Tuning a minibinder against an ASCH domain-containing protein from Cuspidothrix issatschenkoi

Target sequence: MPENILILSIKPKYAEMILSGQKKVELRRVRTRLKDGDLVLVYVSSPTKALVATFEVDNIIQNEIQAKPKDINDFWKVIKNIAGISCNEYKTYYDTASTIVAIFIKNVNKLHNPIELETLRDKIPRFHPPQSYRYLKHNEFQLFESLIQDKSLISSNKK

Starting binder, 64 residues: MTEEERIQAQLRPLMFLYKAAVLAKIQEGAIRAMREIVEEAFRRNPKLRGRFERLKEEYDRRRR

A model of the two together, with the target as the first chain:
């Protein structure tokens, strides 16, 4: 069992790059409690508005001291080929930031059928998509787990 | 700020880059970029090399 389960909002173009394997690291500016092996649910924001995939945290690193502009530039040189964003997008994202959170991605699991926001709201009491991310409560995850299996494994269960 | 405090402040960003390069796996560009940055830092402050190598060995050991 993962220690933490996080639902993460990602723009459609970046989610496509995670699914294709072009993007192997997710970059954030706000510290998280994620640990290696934790589960991340990928919610794709407007216009898609759906849960489309899961992935596992391969590893997470966060800077211990405030990053300076040089540190931001040096980090780009190391991760640019797996970040799934352009240099301009990276520079804009970190323009005034001093916190680097790098979530390295493994075991991407694309859902057979995306679970649309309307279905999530219907099946999960008080469900709200995260603005950036949020942690799931244990009972929420059980409901998510059930939904994912229904969408992915219904034909398998009948056999 | 003491000399030791300055050394630690320089080591932390370098170790962050090392971790990132290792986690980018066998991406030649990531490893090369990290190496170039680290070696330039060693050239500017030779006291970093021995301490960086110790941190690197500790990190590599914990990952196995």
């Amino acid at each position: 069992m993962p220690e933490n389960i996080l639902i993460l909002s990602i723009k459609p173009k970046y989610a496509e790059m995670i699914l294709s394997g072009q993007k192997k690291v997710e970059l954030r500016r706000v510290r998280t409690r994620l640990k290696d092996g934790d589960l991340v649910l990928v919610y794709v924001s407007s216009p898609t508005k759906a849960l489309v995939a899961t992935f596992e945290v391969d590893n997470i690193i966060q800077n211990e001291i405030q990053a300076k502009p040089k540190d931001i530039n040096d980090f780009w040189k190391v991760i640019k080929n797996i970040a799934g964003i352009s240099c301009n997008e990276y520079k804009t994202y970190y323009d005034t930031a001093s916190t680097i959170v790098a979530i390295f991605i493994k075991n991407v699991n694309k859902l057979h059928n995306p679970i649309e926001l309307e279905t999530l709201r219907d099946k999960i009491p008080r469900f709200h998509p995260p603005q950036s991310y949020r942690y799931l409560k244990h009972n929420e995850f059980q409901l998510f787990e059930s939904l994912i299996q229904d969408k992915s494994l219904i034909s398998s269960n009948k056999k | 700020m003491t000399e030791e405090e300055r050394i630690q402040a320089q080591l932390r960003p370098l170790m962050f880059l090392y971790k990132a390069a290792v986690l980018a796996k066998i991406q030649e560009g990531a490893i090369r970029a990290m190496r170039e940055i680290v070696e330039e830092a060693f050239r500017r402050n030779p006291k970093l090399r021995g301490r960086f190598e110790r941190l690197k060995e500790e990190y590599d050991r914990r990952r196995r």

The site on this ASCH domain-containing protein combines a strand, running from Asp58 to Asn63, with a helix running from Lys70 to Lys80 and the loop after it. The target's Ile61, Phe75, Val78, Ile100 and Phe104 offer nonpolar surface, with charged side chains close by. The binder lays its first helix across both strand and helix, while its second helix meets the target's helix.

All the structures and binding outcomes here are computed, and none is measured. Each round mutates the binder, starting from the running best.

Round 1 is Met34Gln/Arg64Gln. Met34, in the binder's second helix, grazes target Val78, and Arg64, at its C terminus, has no lasting contact. With both mutations in place, the binder is predicted to bind worse. Gln34 still grazes Val78 and Gln64 stays free, but binder Arg12 loses its salt bridge to target Glu64, and binder Ala33 comes off Val78. The cost may be indirect, and I can't assign it to either mutation.

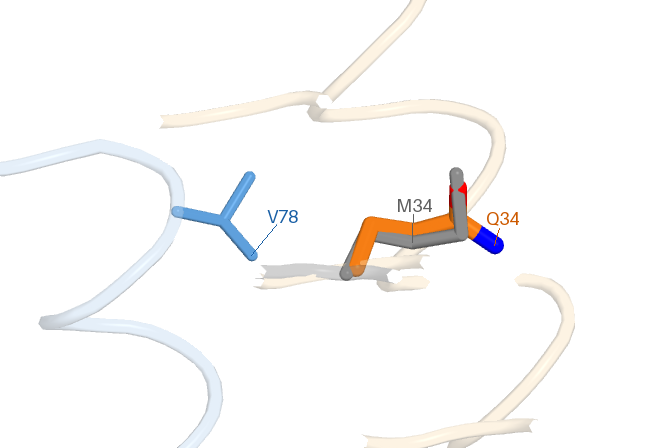
Met34Gln beside target Val78, with the old side chain gray, the new one orange and target residues blue. Only one of the repeated predictions is pictured each time, with dashes for its possible hydrogen bonds; only those that persist from model to model count as bonds in the text.

Round 2 tries Met34Trp, at the same glancing contact with target Val78. This yields a binder modelled as about equal to the running best, which stays the starting design. Even the large indole only brushes Val78, which suggests the position is poorly placed to add packing.

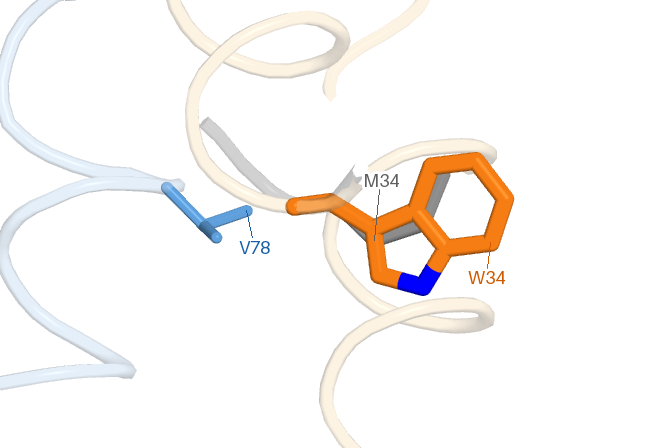
Met34Trp beside target Val78.

Round 3 is Phe16Met, in the first helix, where the ring nestles against target Ile61, Gln62, Asn63, Phe75 and Ile100. The prediction is that this weakens binding. Methionine keeps the nonpolar partners but loses Gln62 and Asn63, while binder Leu23 picks up Ile61. In this pose, a slim, flexible chain probably fills the space less well than a broad ring.

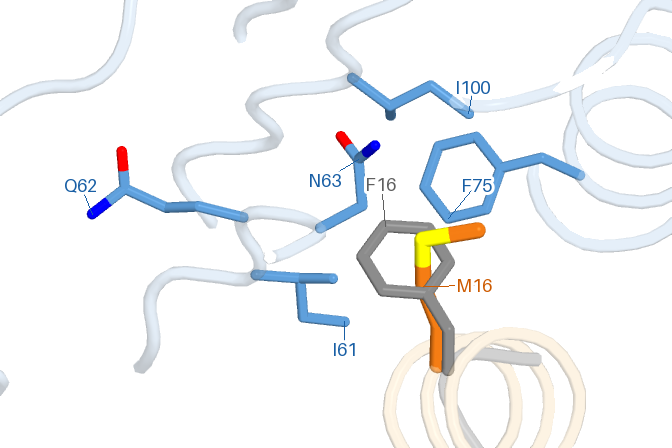
Phe16Met among target Ile61, Gln62, Asn63, Phe75 and Ile100.

Round 4, Ala21Met, enlarges a first-helix residue that just reaches target Val78. When you put it in, predicted affinity falls. Methionine makes no more of Val78 than alanine does. The binder's Arg12 and Lys25 lose their salt bridges to target Glu64 and Asp58, and its Ala24 replaces its Gln27 against target Ile82. The longer chain seems to disturb the fit without adding packing of its own.

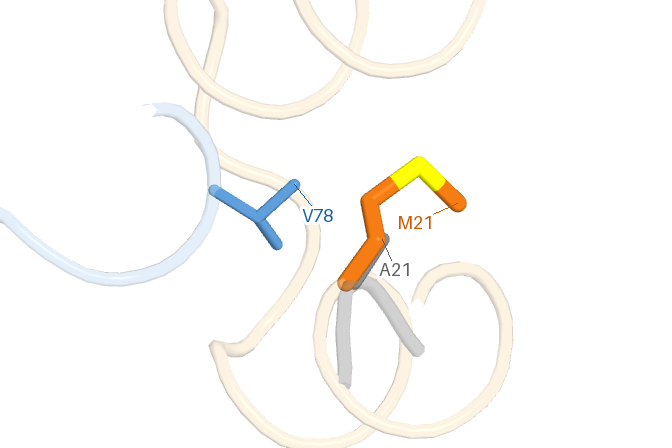
Ala21Met next to target Val78.

Round 5 examines Pro13Ser/Ile26Asp. Pro13, in the first helix, rests on target Asp71, and Ile26, in the following loop, has no regular partner. Computed binding is enhanced, and the pair joins the running best. The binder shifts, with Ser13 hydrogen bonding to target Asn63 and Asp26 skimming target Lys77 and Val78. Binder Ala9, Ala21 and Leu23 settle against target Gln66, Val78 and Ile61, respectively, while the salt bridges to target Glu64 and Asp58 and binder Gln27's contact with target Ile82 go. Removing a helical proline and an exposed hydrophobic side chain could each help, but their effects aren't separated.

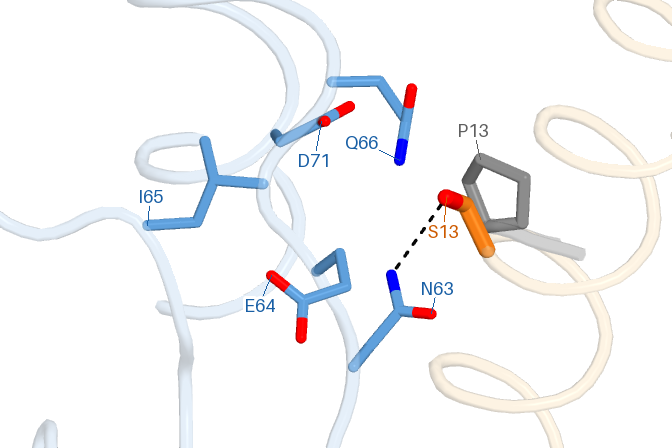
Pro13Ser with target Asn63, Glu64, Ile65, Gln66 and Asp71.

Round 6 is Ser13Arg/Ala20Val, both in the first helix. Ser13 holds that hydrogen bond to target Asn63, and Ala20 lies against target Phe75. The resulting binder is expected to bind far worse. It finds no reliable placement on the target, so there are no new contacts to interpret. Crowding by either larger side chain is only a guess.

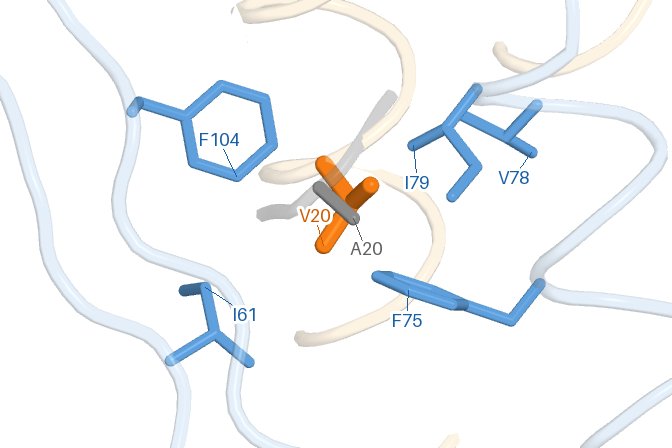
Ala20Val with target Ile61, Phe75, Val78, Ile79 and Phe104.

Round 7 is Gly29Glu, early in the second helix, where glycine makes no consistent contact. It yields a tighter predicted binder and is carried forward. Glu29 forms a salt bridge with target Lys80 and a hydrogen bond with target Asn81. The pose shifts again, placing binder Lys25, Gln27 and Ala30 against target Asp58, Ile82 and Val78, respectively, and giving up the packing gained in round 5. The carboxylate likely anchors this edge of the interface, and replacing glycine may also steady the helix.

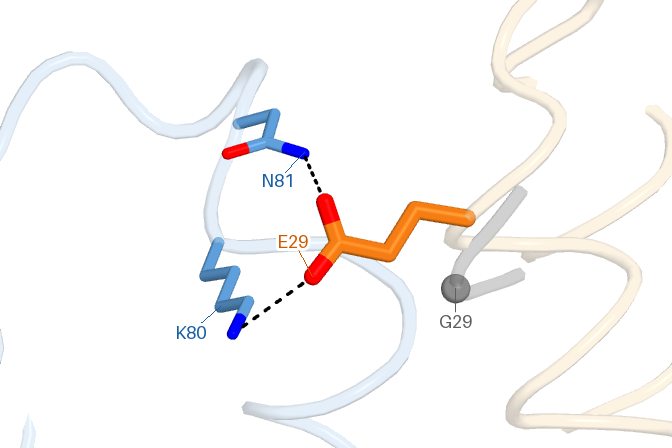
Gly29Glu with target Lys80 and Asn81, the old binder laid onto the new pose.

Round 8 pairs Leu23Ile/Ala30Ser. Leu23, in the first helix, leans on target Asn59 and Phe104, and Ala30, in the second, on target Val78. Modelled binding is essentially unchanged, so neither is kept. Ile23 has the same partners, and Ser30 stays on Val78 while adding a hydrogen bond to its backbone. That bond may only repay the cost of taking a hydroxyl out of water.

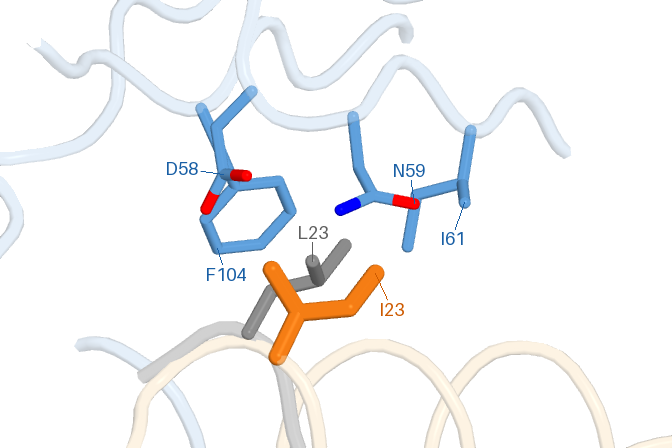
Leu23Ile with target Asp58, Asn59, Ile61 and Phe104.

Round 9 is Ala33Leu, where the second helix sits against target Lys77 and Val78. With leucine there, predicted affinity falls sharply. Leu33 holds no stable contact, and binder Lys25, Gln27 and Glu29 lose their links to target Asp58, Ile82 and Lys80. Binder Arg32 also ends up near the similarly positive target Lys77. My reading is that leucine can't fit where the methyl group does and displaces the helix.

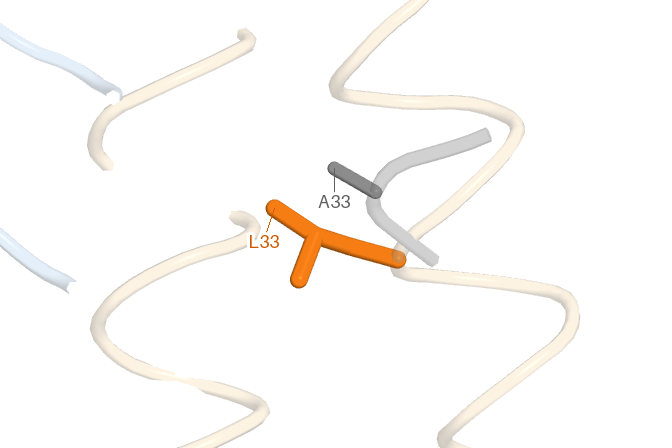
Ala33Leu, the old binder laid onto the new pose, with no target residue close enough to draw.

Round 10 examines Ala20Val/Ile37Lys. Ala20 touches target Phe75, and Ile37, in the second helix, touches target Asp74. Computed binding is diminished. Val20 reaches target Ile61, Phe75 and Val78, and Lys37 forms a salt bridge with Asp74 but sits near target Lys77. Binder Arg12 and Leu23 regain target Glu64 and Ile61, while binder Leu17 loses Phe75 and binder Lys25 loses target Asp58. Wedging by valine or repulsion between the lysines could outweigh the added contacts.

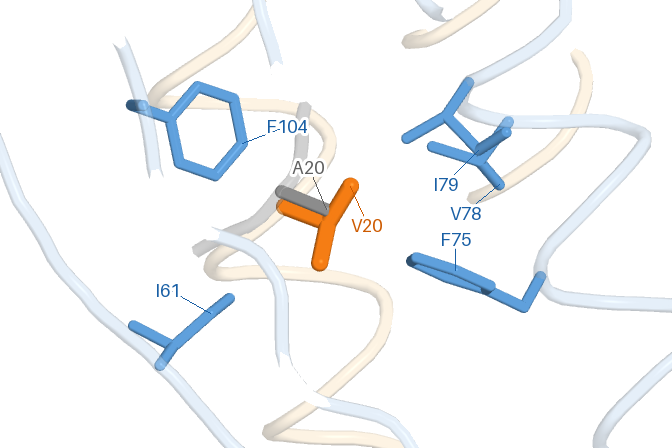
Ala20Val amid target Ile61, Phe75, Val78, Ile79 and Phe104.

Round 11 is Phe16Ala/Leu23Ile, removing the ring that sits among target Ile61, Phe75 and their neighbors, and changing the leucine on target Asn59 and Phe104. This binder is predicted to bind about the same and isn't adopted. It docks differently, however: Ala16 now lies on Asn59 and Phe104, and Ile23 only skims target Lys24 and Ile82. The tie seems to reflect another binding mode, so it says little about doing without the ring in the original one.

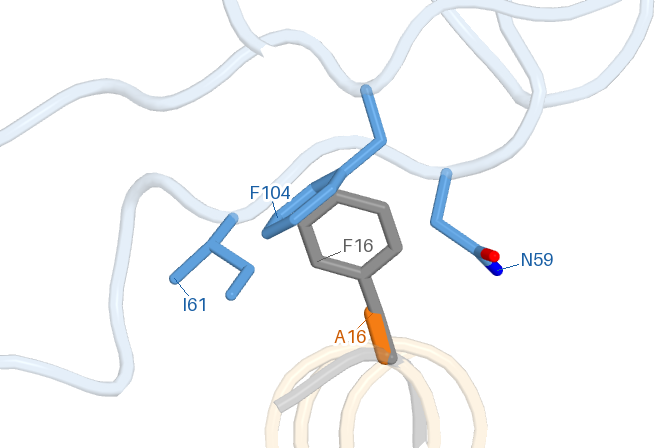
Phe16Ala with target Asn59, Ile61 and Phe104, the old binder laid onto the new pose.

Round 12 tries Arg12Thr/Tyr59Phe, in the binder's first and third helices. Neither residue has a persistent target contact in the running best. The pair yields a binder of roughly equivalent predicted strength and is dropped. Thr12 brushes target Asn63 and binder Phe59 stays off the target, so there is probably little to gain or lose.

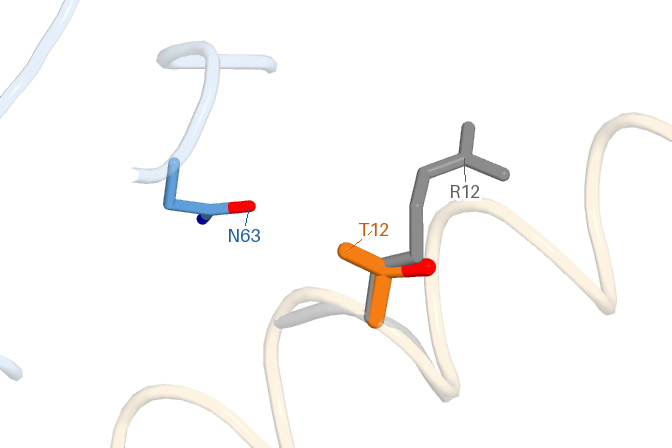
Arg12Thr near target Asn63.

Round 13 is Gln8Glu, at a first-helix position that doesn't engage the target. The calculation leaves binding about where it is, and Gln8 stays. Glu8 finds no partner either. Comparison with round 7 suggests that an added negative charge pays only when suitably placed.

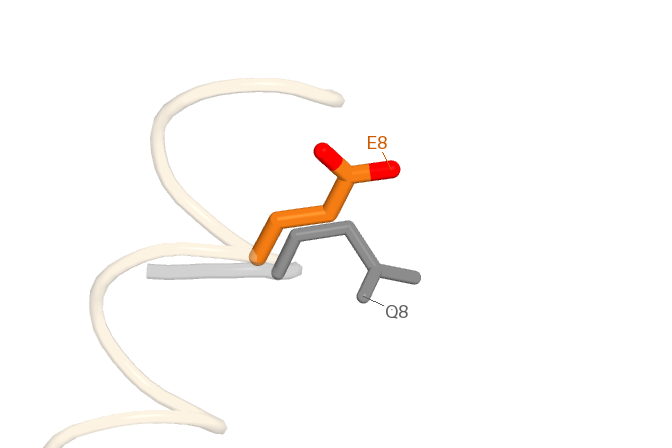
Gln8Glu, with no target residue within drawing range.

Round 14, Leu23Phe/Ala30Phe, replaces the leucine against target Asn59 and Phe104 and the alanine against target Val78. When you put both rings in, expected affinity drops steeply. Phe23 meets target Asp58 and Phe104, and Phe30 spreads over target Val78, Ile79, Lys80 and Asn81. Between them, binder Lys25 and Gln27 let go of target Asp58 and Ile82. One or both rings may pry that loop away.

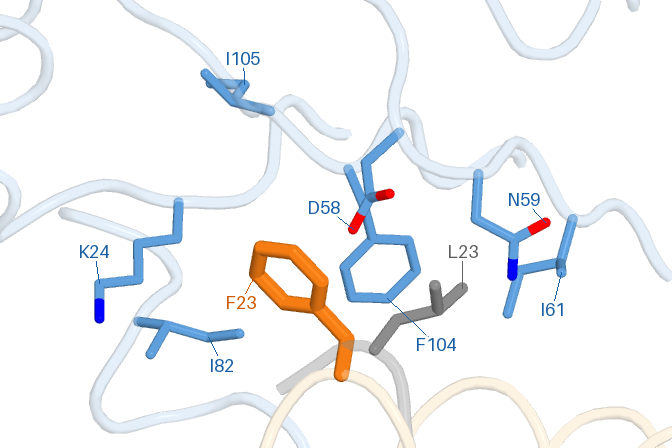
Leu23Phe with target Lys24, Asp58, Asn59, Ile61, Ile82, Phe104 and Ile105.

Round 15 examines Ala33Val, again at the methyl group facing target Lys77 and Val78. Modelled binding is greatly diminished. The binder shifts and Val33 has no lasting contact. Although binder Ala9 gains target Gln66, the links to target Asp58, Ile82 and Lys80 vanish, as with leucine. Both results point to a gap too tight for a branched side chain.

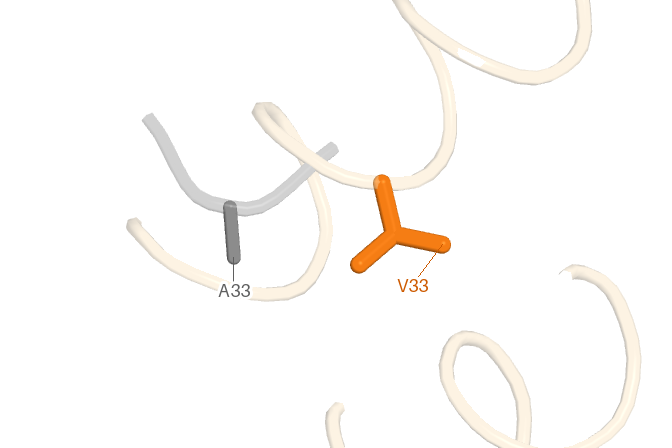
Ala33Val, the old binder laid onto the new pose, with no target residue near enough to show.

Round 16 is Arg12Thr/Ala21Ile. Arg12 is unengaged, and Ala21 lightly touches target Val78. With these in place, the binder is predicted to bind much as before, and the running best stands. Ile21 now sits properly against Val78, but binder Ala20 loses target Phe75 and binder Lys25 loses target Asp58. The gain and losses plausibly cancel.

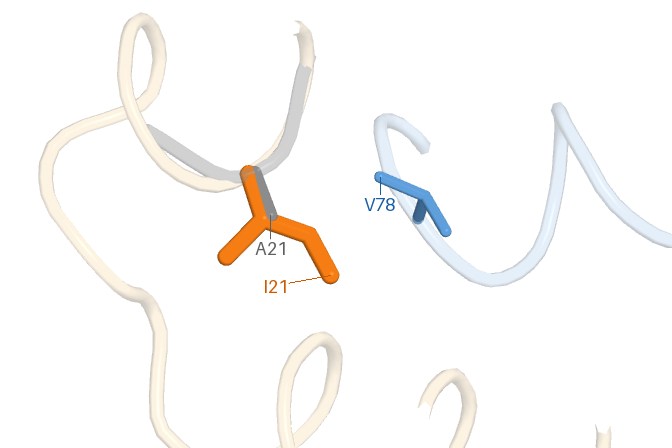
Ala21Ile beside target Val78.

Round 17 is Arg12Phe/Lys25Glu. Arg12 has no steady partner, while Lys25, in the loop, pairs with target Asp58. This yields a binder computed to be on a par with the running best, and it isn't kept. Phe12 lies against target Glu64 and Ile65, and Glu25 puts a negative charge near Asp58. New packing may offset the repulsion, or both effects may be small.

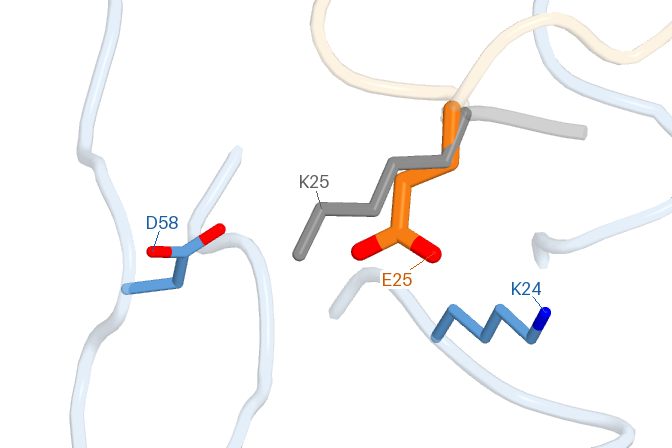
Lys25Glu with target Lys24 and Asp58.

Round 18 is Ser13Asn/Gln27Lys. In the current pose, Ser13 only grazes target Asn63 and Asp71, and Gln27 rests on target Ile82. Predicted binding is about unchanged, so neither is retained. Asn13 hydrogen bonds to Asn63 while Lys27 leaves the target, which looks like an even trade.

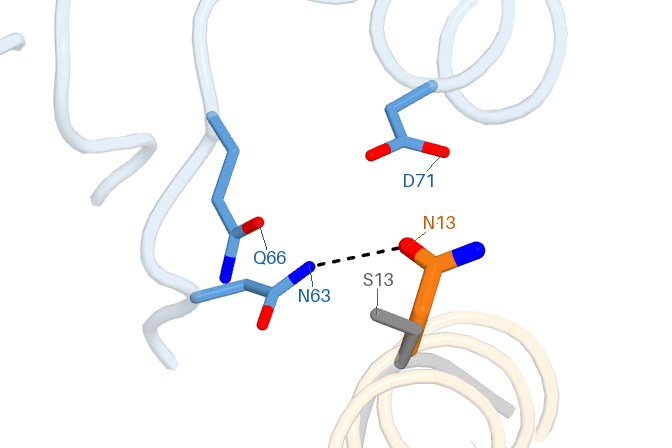
Ser13Asn with target Asn63, Gln66 and Asp71.

The best design overall carries Pro13Ser/Ile26Asp/Gly29Glu. It is predicted to bind far better than the start, and its interface is modelled with confidence.

Final sequence: MTEEERIQAQLRSLMFLYKAAVLAKDQEEAIRAMREIVEEAFRRNPKLRGRFERLKEEYDRRRR

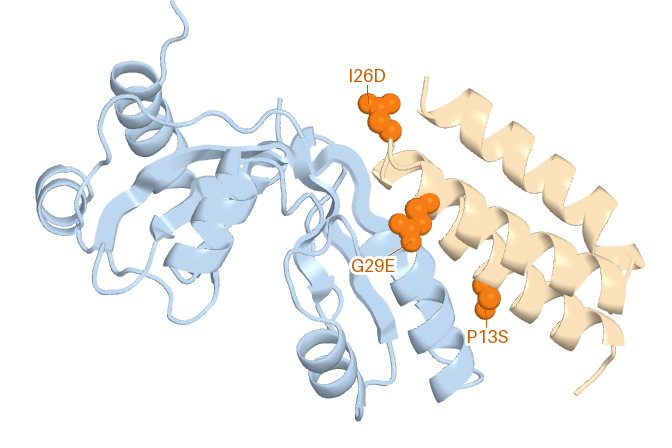
The final complex, with the target pale blue, the binder pale orange and the Pro13Ser/Ile26Asp/Gly29Glu side chains as orange spheres.

For this target, the predictions favor a nonpolar face on the binder's first helix. In this pose, an aromatic Phe16 suits the surface around target Ile61, Phe75 and Ile100 better than methionine. Binder Leu17 and a small Ala20 cover target Phe75, binder Lys19 lies on target Ile61, and a medium aliphatic residue at binder position 23 meets target Asn59 and Phe104.

On the second helix, they favor glutamate at 29 for target Lys80 and Asn81, small residues at 30 and especially 33 against target Val78, and isoleucine at 37 against target Asp74. Binder Ser13 and Asp26 are favored as a pair. The binder's Lys25 and Gln27 reach target Asp58 and Ile82, though each can be replaced alongside another mutation at little predicted cost.

The clearest thing to avoid is bulk at binder position 33. The predictions also disfavor methionine at 21, phenylalanines at 23 and 30 together, and both combinations containing valine at 20. Extra contacts from a larger side chain tend to come at the expense of others, so check what the rest of the interface gives up.